User: The target is a DksA/TraR C4-type zinc finger domain-containing protein from Candidatus Woykebacteria. How does this nanobody sit on it?

Target: MEELKKQLLEEEQDLEKQLAIYKSEDSLLATDQNIANTFEDDVTDAEVHDRIVAIRSELKRRRAEVREALAKIDKGTYGVCDSCGKKIGKDRLAAFPSAEFCFECEQKRK

Starting nanobody: EVQLVESGGGVVQPGGSLRLSCVASRIDVITNPMAWYRQTPGNQRDWLATIHVGGRTTYADSVKGRFTVSRDNAKNTVYLQMNSLRPEDTALYYCRDPRGGYWGQGTLVTVSS

A model of the two together, with the target as the first chain:
């Protein structure tokens, strides 16, 4: 539990750093040329902008997942599937500490 | 459908090194965690390493210090660098999206003299 909490706190900090990188197209171009280079050379400026907006949206969702997992640790409910109430498997939590759902419930949601 | 294609497996001597690749389609490695597993005959798949959305990596004790996971966001690819290989590392290696449970087909690594 203490090790998983430490990992989640570090993941939250890493997500904050990534969100800052994607906060502005001008900041992205000025501070991290490699991020700009992750897009294909023939992609238009509008397509790059749409990509950055989508990335930021998903990173915010991942941050919310990490924050919820941290809140569950404080409440004593960490590792319980939000859909079915069963315990999430240890292997799944080792690979993905912020998991909200067991594997079976995650499959049903997709 | 999400598709994960592992490659880079082969035959290597003990103490050698090998880099595995996992090319992802219809899932973005920037915004999803990606993990490596391996399987020996008659056993379940063992988790080895995860690269988390924020870029932090975590490892099973059995491979910590020898294996390194990384990603190339431009190529939507995750790598597993394996160093100091041992005969017991012989296995079929898989990458996985641990959120959705998708598996690749695997790539075989054989460590033998």
């Amino acid at each position: 539990m203490e090790e998983l909490k430490k990992q989640l706190l570090e993941e939250e900090q890493d997500l904050e750093k990534q969100l800052a990188i994607y906060k502005s197209e001008d900041s992205l171009l000025a501070t991290d040329q490699n991020i700009a280079n992750t897009f294909e050379d023939d992609v238009t400026d509008a397509e790059v902008h749409d990509r950055i907006v989508a990335i930021r949206s998903e990173l915010k969702r991942r941050r919310a997942e990490v924050r919820e997992a941290l809140a569950k640790i404080d409440k004593g409910t960490y590792g319980v599937c939000d859909s079915c109430g069963k315990k999430i498997g240890k292997d799944r939590l080792a690979a993905f500490p912020s998991a909200e759902f067991c594997f079976e419930c995650e499959q049903k949601r997709k | 459908e999400v598709q994960l294609v592992e490659s880079g497996g082969g035959v290597v001597q003990p103490g050698g090194s090998l880099r595995l690749s996992c090319v992802a389609s219809r899932i973005d490695v920037i915004t999803n965690p990606m993990a490596w597993y391996r399987q020996t005959p008659g056993n379940q798949r063992d988790w080895l390493a995860t690269i988390h959305v924020g870029g932090r990596t975590t490892y099973a004790d059995s491979v910590k210090g020898r294996f390194t996971v990384s990603r190339d966001n431009a190529k939507n690819t995750v790598y597993l660098q394996m160093n100091s290989l041992r005969p017991e590392d012989t296995a079929l290696y898989y990458c996985r999206d641990p959120r959705g449970g998708y598996w690749g087909q695997g790539t075989l690594v054989t460590v033998s003299s």

Advisor: It lies against a mostly helical surface. With each chain numbered sequentially, CDR1's D28 forms a salt bridge with target R51, while its I30 and T31 rest on target I55. In CDR2, V53 meets target L15 and R62, and R56 pairs with target E10 and D14. Binder P33, W47, T50, H52, P98 and R99 surround the target's nonpolar stretch from A94 to P97.

All structures and binding effects here are computed predictions, not laboratory measurements. Each trial mutates the best design so far, called the template.

User: What does N32E do in CDR1?

Advisor: N32 hydrogen-bonds to target R62. With glutamate, predicted affinity is lower, so the template stays. The nanobody shifts its pose, and E32 bonds to target Y22 instead of pairing with the arginine as its charge might suggest.

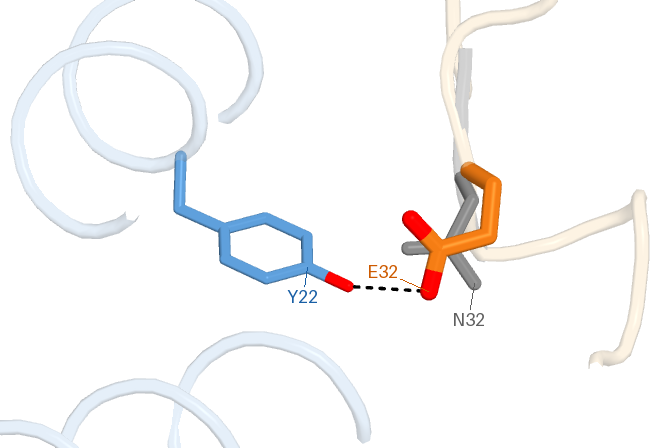
N32E near target Y22, with the old binder laid onto the new pose, the old side chain gray, the new one orange and target residues blue. Only one of the repeated predictions is pictured each time, with dashes for its possible hydrogen bonds; some don't hold up in repeat predictions, and the text doesn't count them.

User: And G100Q in CDR3?

Advisor: G100 only grazes target F103, E106, Q107 and K110. The mutation is expected to enhance affinity and joins the template. Q100 makes a backbone hydrogen bond with target K110, which may outweigh losing binder N32's bond to target R62 and binder T58's contact with target Q7.

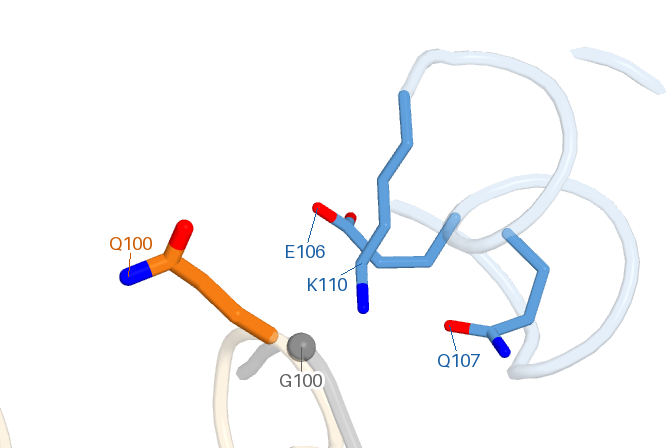
G100Q beside target E106, Q107 and K110.

User: What about G54L in CDR2?

Advisor: In this template, G54 has a backbone hydrogen bond with target E11. Predicted affinity is much lower with leucine, and G54 stays. No reliable binding arrangement emerges, perhaps because the loop needs glycine's small size or flexibility.

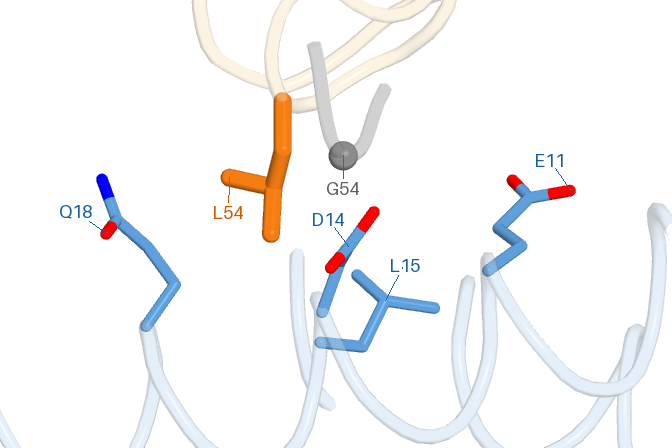
G54L with target E11, D14, L15 and Q18.

User: How does V29I fare?

Advisor: V29, in CDR1, makes no lasting contact with the target. Predicted affinity is higher, so I29 is carried forward. It makes no lasting contact either, and binder V53 loses a backbone bond with target Q18, so the contacts do not explain the gain.

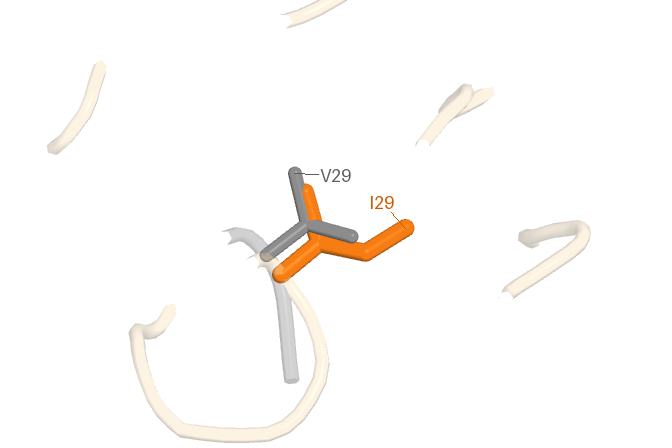
V29I, with no target residue close enough to draw.

User: Suppose R56W and Y102T come together?

Advisor: Binder R56 lies against target Q7 and E10, bonds to Q7's backbone and forms salt bridges with E11 and D14. CDR3's Y102 brushes target K110. The pair is expected to reduce affinity sharply and is dropped. The nanobody has no dependable placement. Removing a positive charge from an acidic patch is a plausible cause, though this trial cannot separate the mutations.

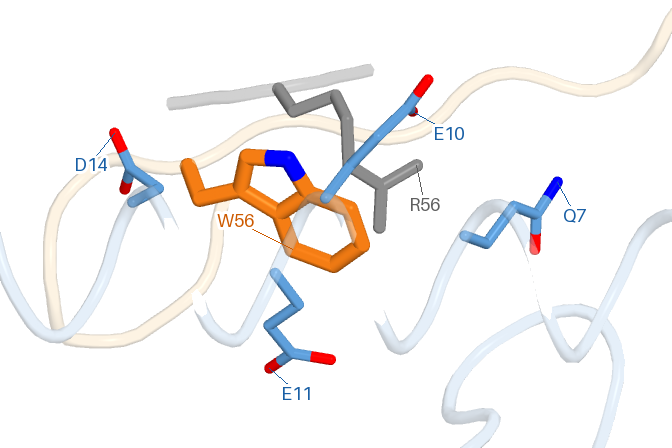
R56W with target Q7, E10, E11 and D14.

User: What happens with P98K in CDR3?

Advisor: P98 rests on target A95 and F96 and has a backbone hydrogen bond with target R92. Lysine gives far lower predicted affinity, so proline remains. The pose becomes uncertain. Proline's compact ring probably shapes the loop and suits this nonpolar patch.

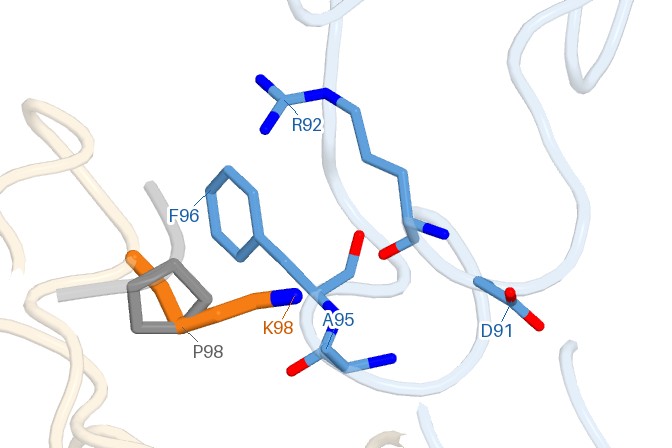
P98K laid onto the earlier pose, near target D91, R92, A95 and F96.

User: And I30E with G54E?

Advisor: Binder I30 sits on target I55, while G54 skims target D14 and Q18. Predicted affinity is much lower, and neither is kept. In an altered pose, E30 has no stable partner and E54 lies near target E68. Lost hydrophobic packing and charge repulsion may both contribute.

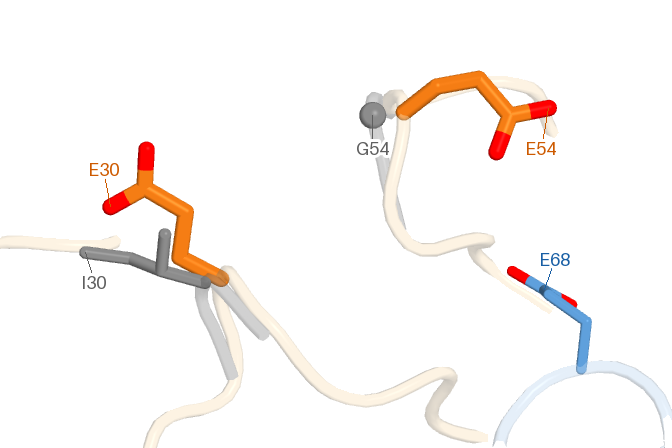
I30E and G54E with target E68, the old binder laid onto the new pose.

User: What does Q100H do?

Advisor: Binder Q100 has its backbone bond with target K110. Predicted affinity is about the same, and the template keeps glutamine. Histidine packs against K110, possibly offsetting the loss of binder R56's salt bridge to target D14 and binder R99's packing with target R62.

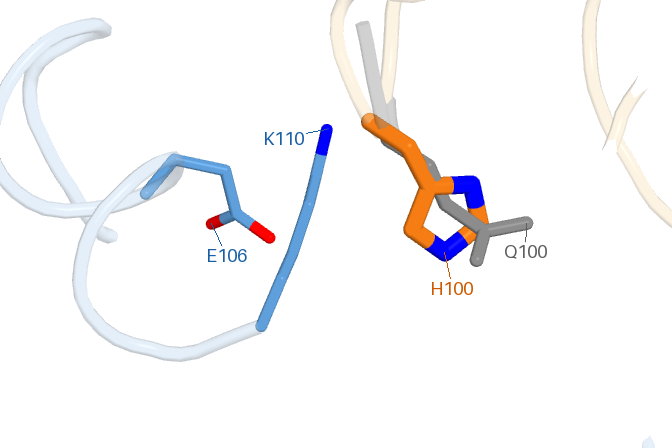
Q100H beside target E106 and K110.

User: How about V53L plus R56T in CDR2?

Advisor: V53 touches target L15 and R62, and R56 engages target Q7, E10, E11 and D14. Together the mutations are expected to reduce affinity greatly, so both are discarded. L53 keeps valine's partners, T56 hydrogen-bonds to target D14, and binder H52 gains a bond to target E11. These probably cannot replace the salt bridges lost at position 56 and between binder D28 and target R51.

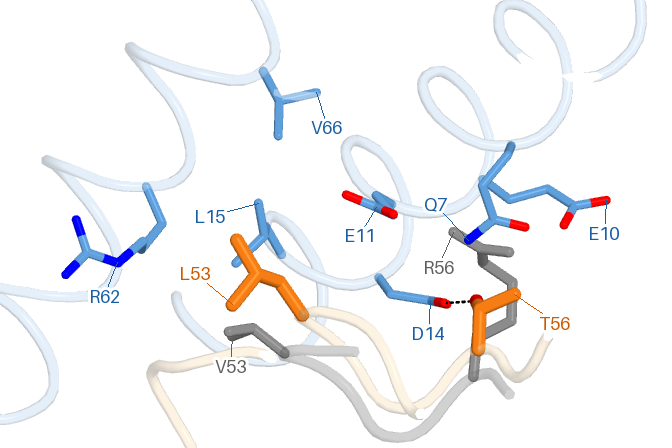
V53L and R56T with target Q7, E10, E11, D14, L15 and R62.

User: What about Y102V?

Advisor: Binder Y102 makes only glancing contact with target K110. With valine, predicted affinity is far lower, so tyrosine stays. V102 has no steady partner, and binder R99 stops packing against target R62. Tyrosine may support CDR3's shape, but the contacts hardly explain so large an effect.

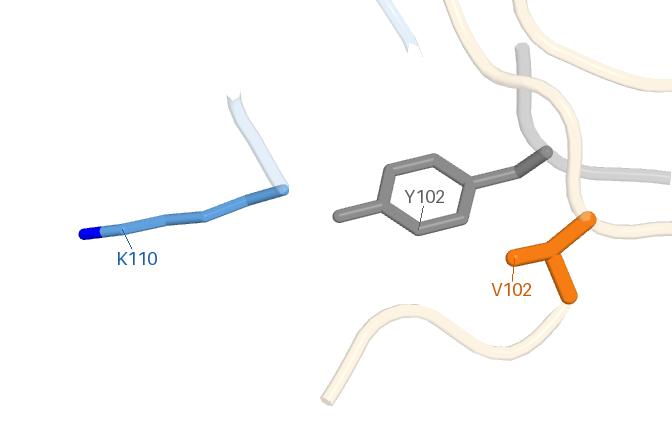
Y102V near target K110.

User: And next door, G101H?

Advisor: Binder G101 has no persistent target contact. Histidine is expected to reduce affinity and is not retained. It packs against target F103 and Q107, and binder N32 regains its bond to target R62. However, binder H52 and R99 lose their packing with target P97 and R62, respectively, suggesting that the added bulk disturbs the fit elsewhere.

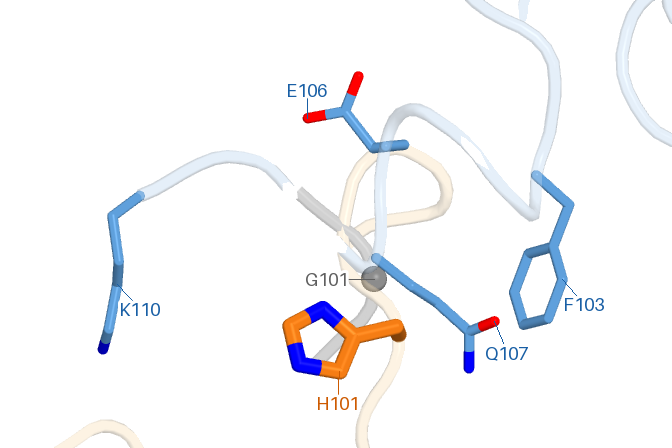
G101H with target F103, E106, Q107 and K110.

User: What comes of T50W with V53Y?

Advisor: In CDR2, T50 touches target A95 and hydrogen-bonds to its backbone, while V53 meets target L15 and R62. Predicted affinity is much lower, leaving the template unchanged. No convincing pose is found. Either large ring could crowd a site that accommodates a small side chain.

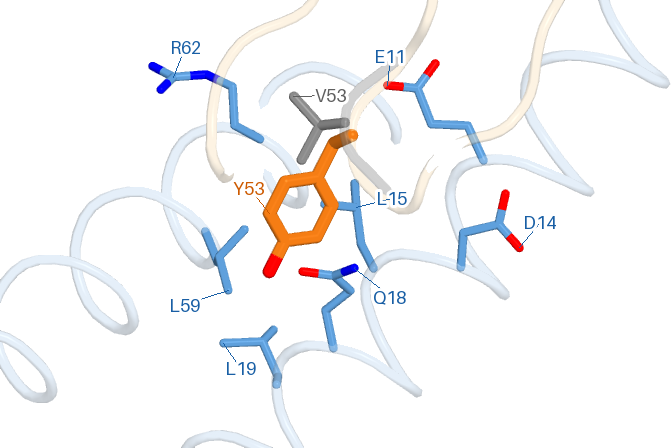
V53Y laid onto the earlier pose, near target L15, Q18, L19, L59 and R62.

User: And G54H with P98Y?

Advisor: Binder G54 lightly touches target D14 and Q18, and binder P98 contacts target R92, A95 and F96. This pair is expected to reduce affinity strongly and is set aside. The binding geometry is unresolved. As with the single mutations at these positions, replacing glycine or proline may distort the loops.

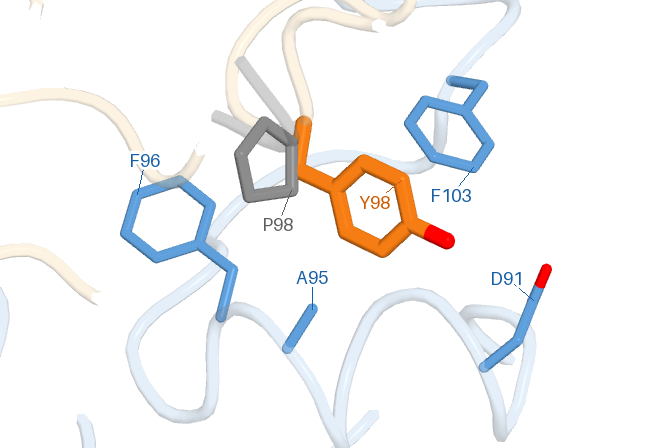
P98Y with target D91, A95, F96 and F103.

User: What do R96K and R99K do together?

Advisor: In CDR3, R96 grazes target F103, while R99 lies against target F96 and R62, despite sharing the latter's charge. Predicted affinity is far lower, so both arginines stay. The variant cannot be placed reliably. Since lysine preserves charge, arginine's reach or flat guanidinium group probably matters at one or both positions.

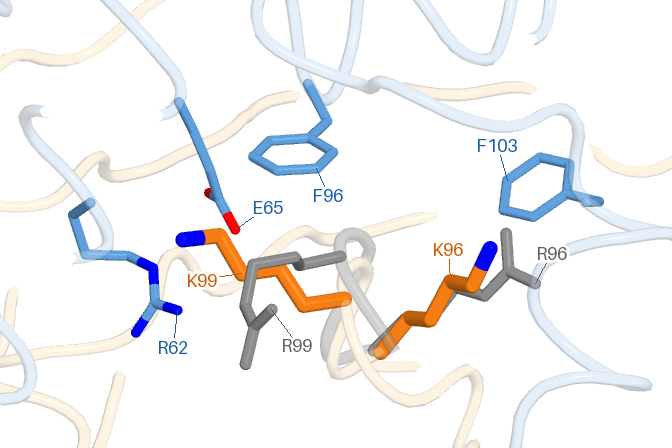
R96K and R99K laid onto the earlier pose, with target R62, E65, F96 and F103.

User: What about the reversal, Q100G?

Advisor: Binder Q100 still has its backbone bond with target K110. Restoring glycine is expected to reduce affinity substantially, so glutamine remains. G100 makes a backbone bond with target Q107 instead. Because glutamine and histidine fare alike, having a side chain here may steady the loop.

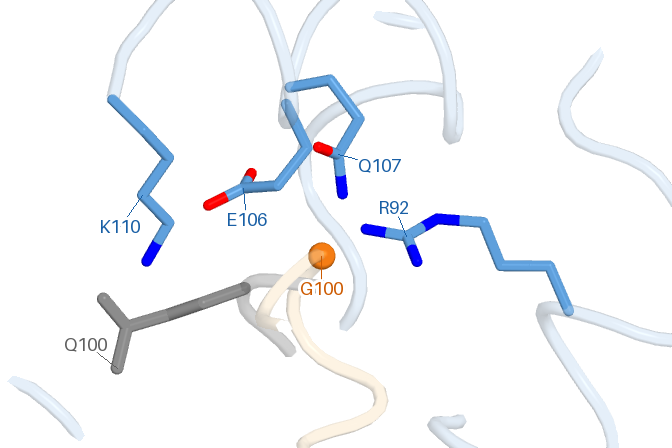
Q100G with target R92, E106, Q107 and K110.

User: How does T50I fare?

Advisor: Binder T50 rests on target A95 and bonds to its backbone. Predicted affinity is much lower, and threonine is retained. No trustworthy pose results. Isoleucine, like tryptophan earlier, is larger and lacks the hydroxyl, so both size and hydrogen bonding may count.

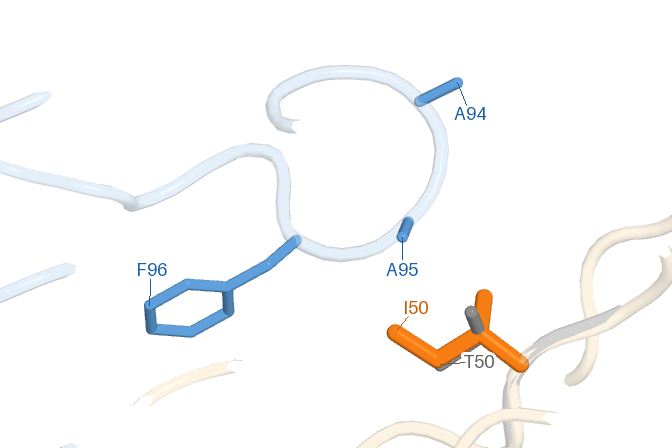
T50I laid onto the earlier pose, beside target A94, A95 and F96.

User: And H52F with T57A in CDR2?

Advisor: H52 leans on target P97, while T57 has no regular target contact. Predicted affinity is higher, and both mutations enter the template. F52 packs against target E11 and P97, while A57 stays unengaged. Binder I30 gains target Y22, V53 trades target R62 for Q18, and R56 adds a salt bridge to target E10. The more hydrophobic ring may seat the loop better, but neither mutation can be credited alone.

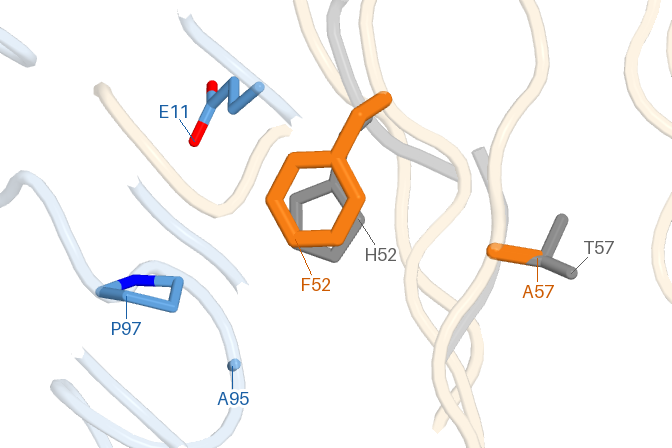
H52F and T57A with target E11, A95 and P97.

User: What happens with N32F and P33G in CDR1?

Advisor: N32 now has no steady partner, while P33 sits against target R62 and F96. The combination is expected to reduce affinity greatly and is dropped. F32 only brushes target R62, G33 loses proline's contacts, and target L59 passes from binder T31 to V53. Losing proline's packing and rigidity could be responsible, as could the added ring.

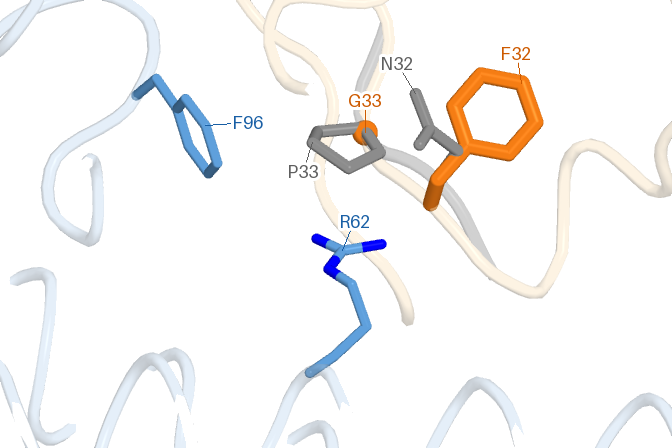
N32F and P33G near target R62 and F96.

User: What does T31V do?

Advisor: T31, in CDR1, contacts target I55, E58 and L59. Predicted affinity is essentially unchanged, so threonine stays. The similarly shaped valine touches the same residues, suggesting that shape matters more here than the hydroxyl.

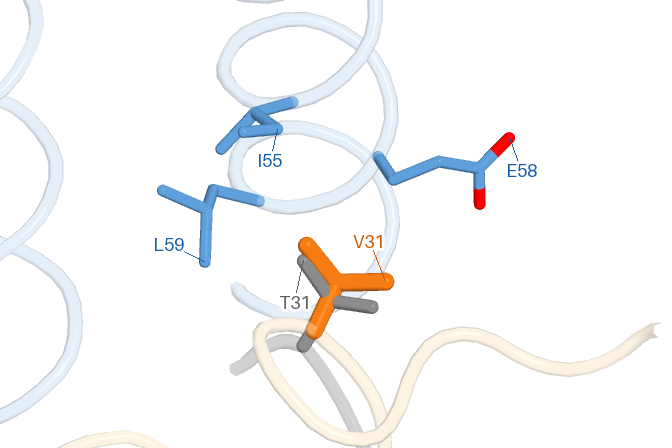
T31V with target I55, E58 and L59.

User: Which design is best overall?

Advisor: The template carrying V29I, H52F, T57A and G100Q. Its predicted affinity is far higher than the starting design's, and its interface is modelled with confidence.

Final nanobody: EVQLVESGGGVVQPGGSLRLSCVASRIDIITNPMAWYRQTPGNQRDWLATIFVGGRATYADSVKGRFTVSRDNAKNTVYLQMNSLRPEDTALYYCRDPRQGYWGQGTLVTVSS

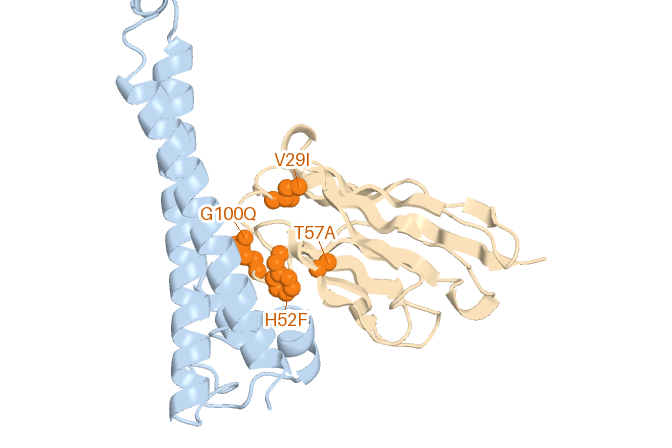
The final complex, with the target pale blue, the binder pale orange and side chains that differ from the start as orange spheres.

User: What does this target want from a binder?

Advisor: The predictions favor close packing around target A94 to P97, supplied by binder prolines at 33 and 98, aromatic rings at 47 and 52, and a small hydrogen-bonding threonine at 50. Along the target's helices, they favor nonpolar binder I30 and V53, with threonine or valine at 31. Charges are matched by binder D28 facing target R51 and binder R56 facing target E10 and D14.

In CDR3, they favor arginines at 96 and 99, against target F103 and F96 respectively. Glutamine or histidine at 100, tyrosine at 102 and CDR1's I29 are also preferred, although these positions are not among the final design's main contacts.

They argue against replacing binder glycines 54 and 101, enlarging T50, giving up the interface prolines or arginines, and adding glutamates at 32 or at 30 and 54 together.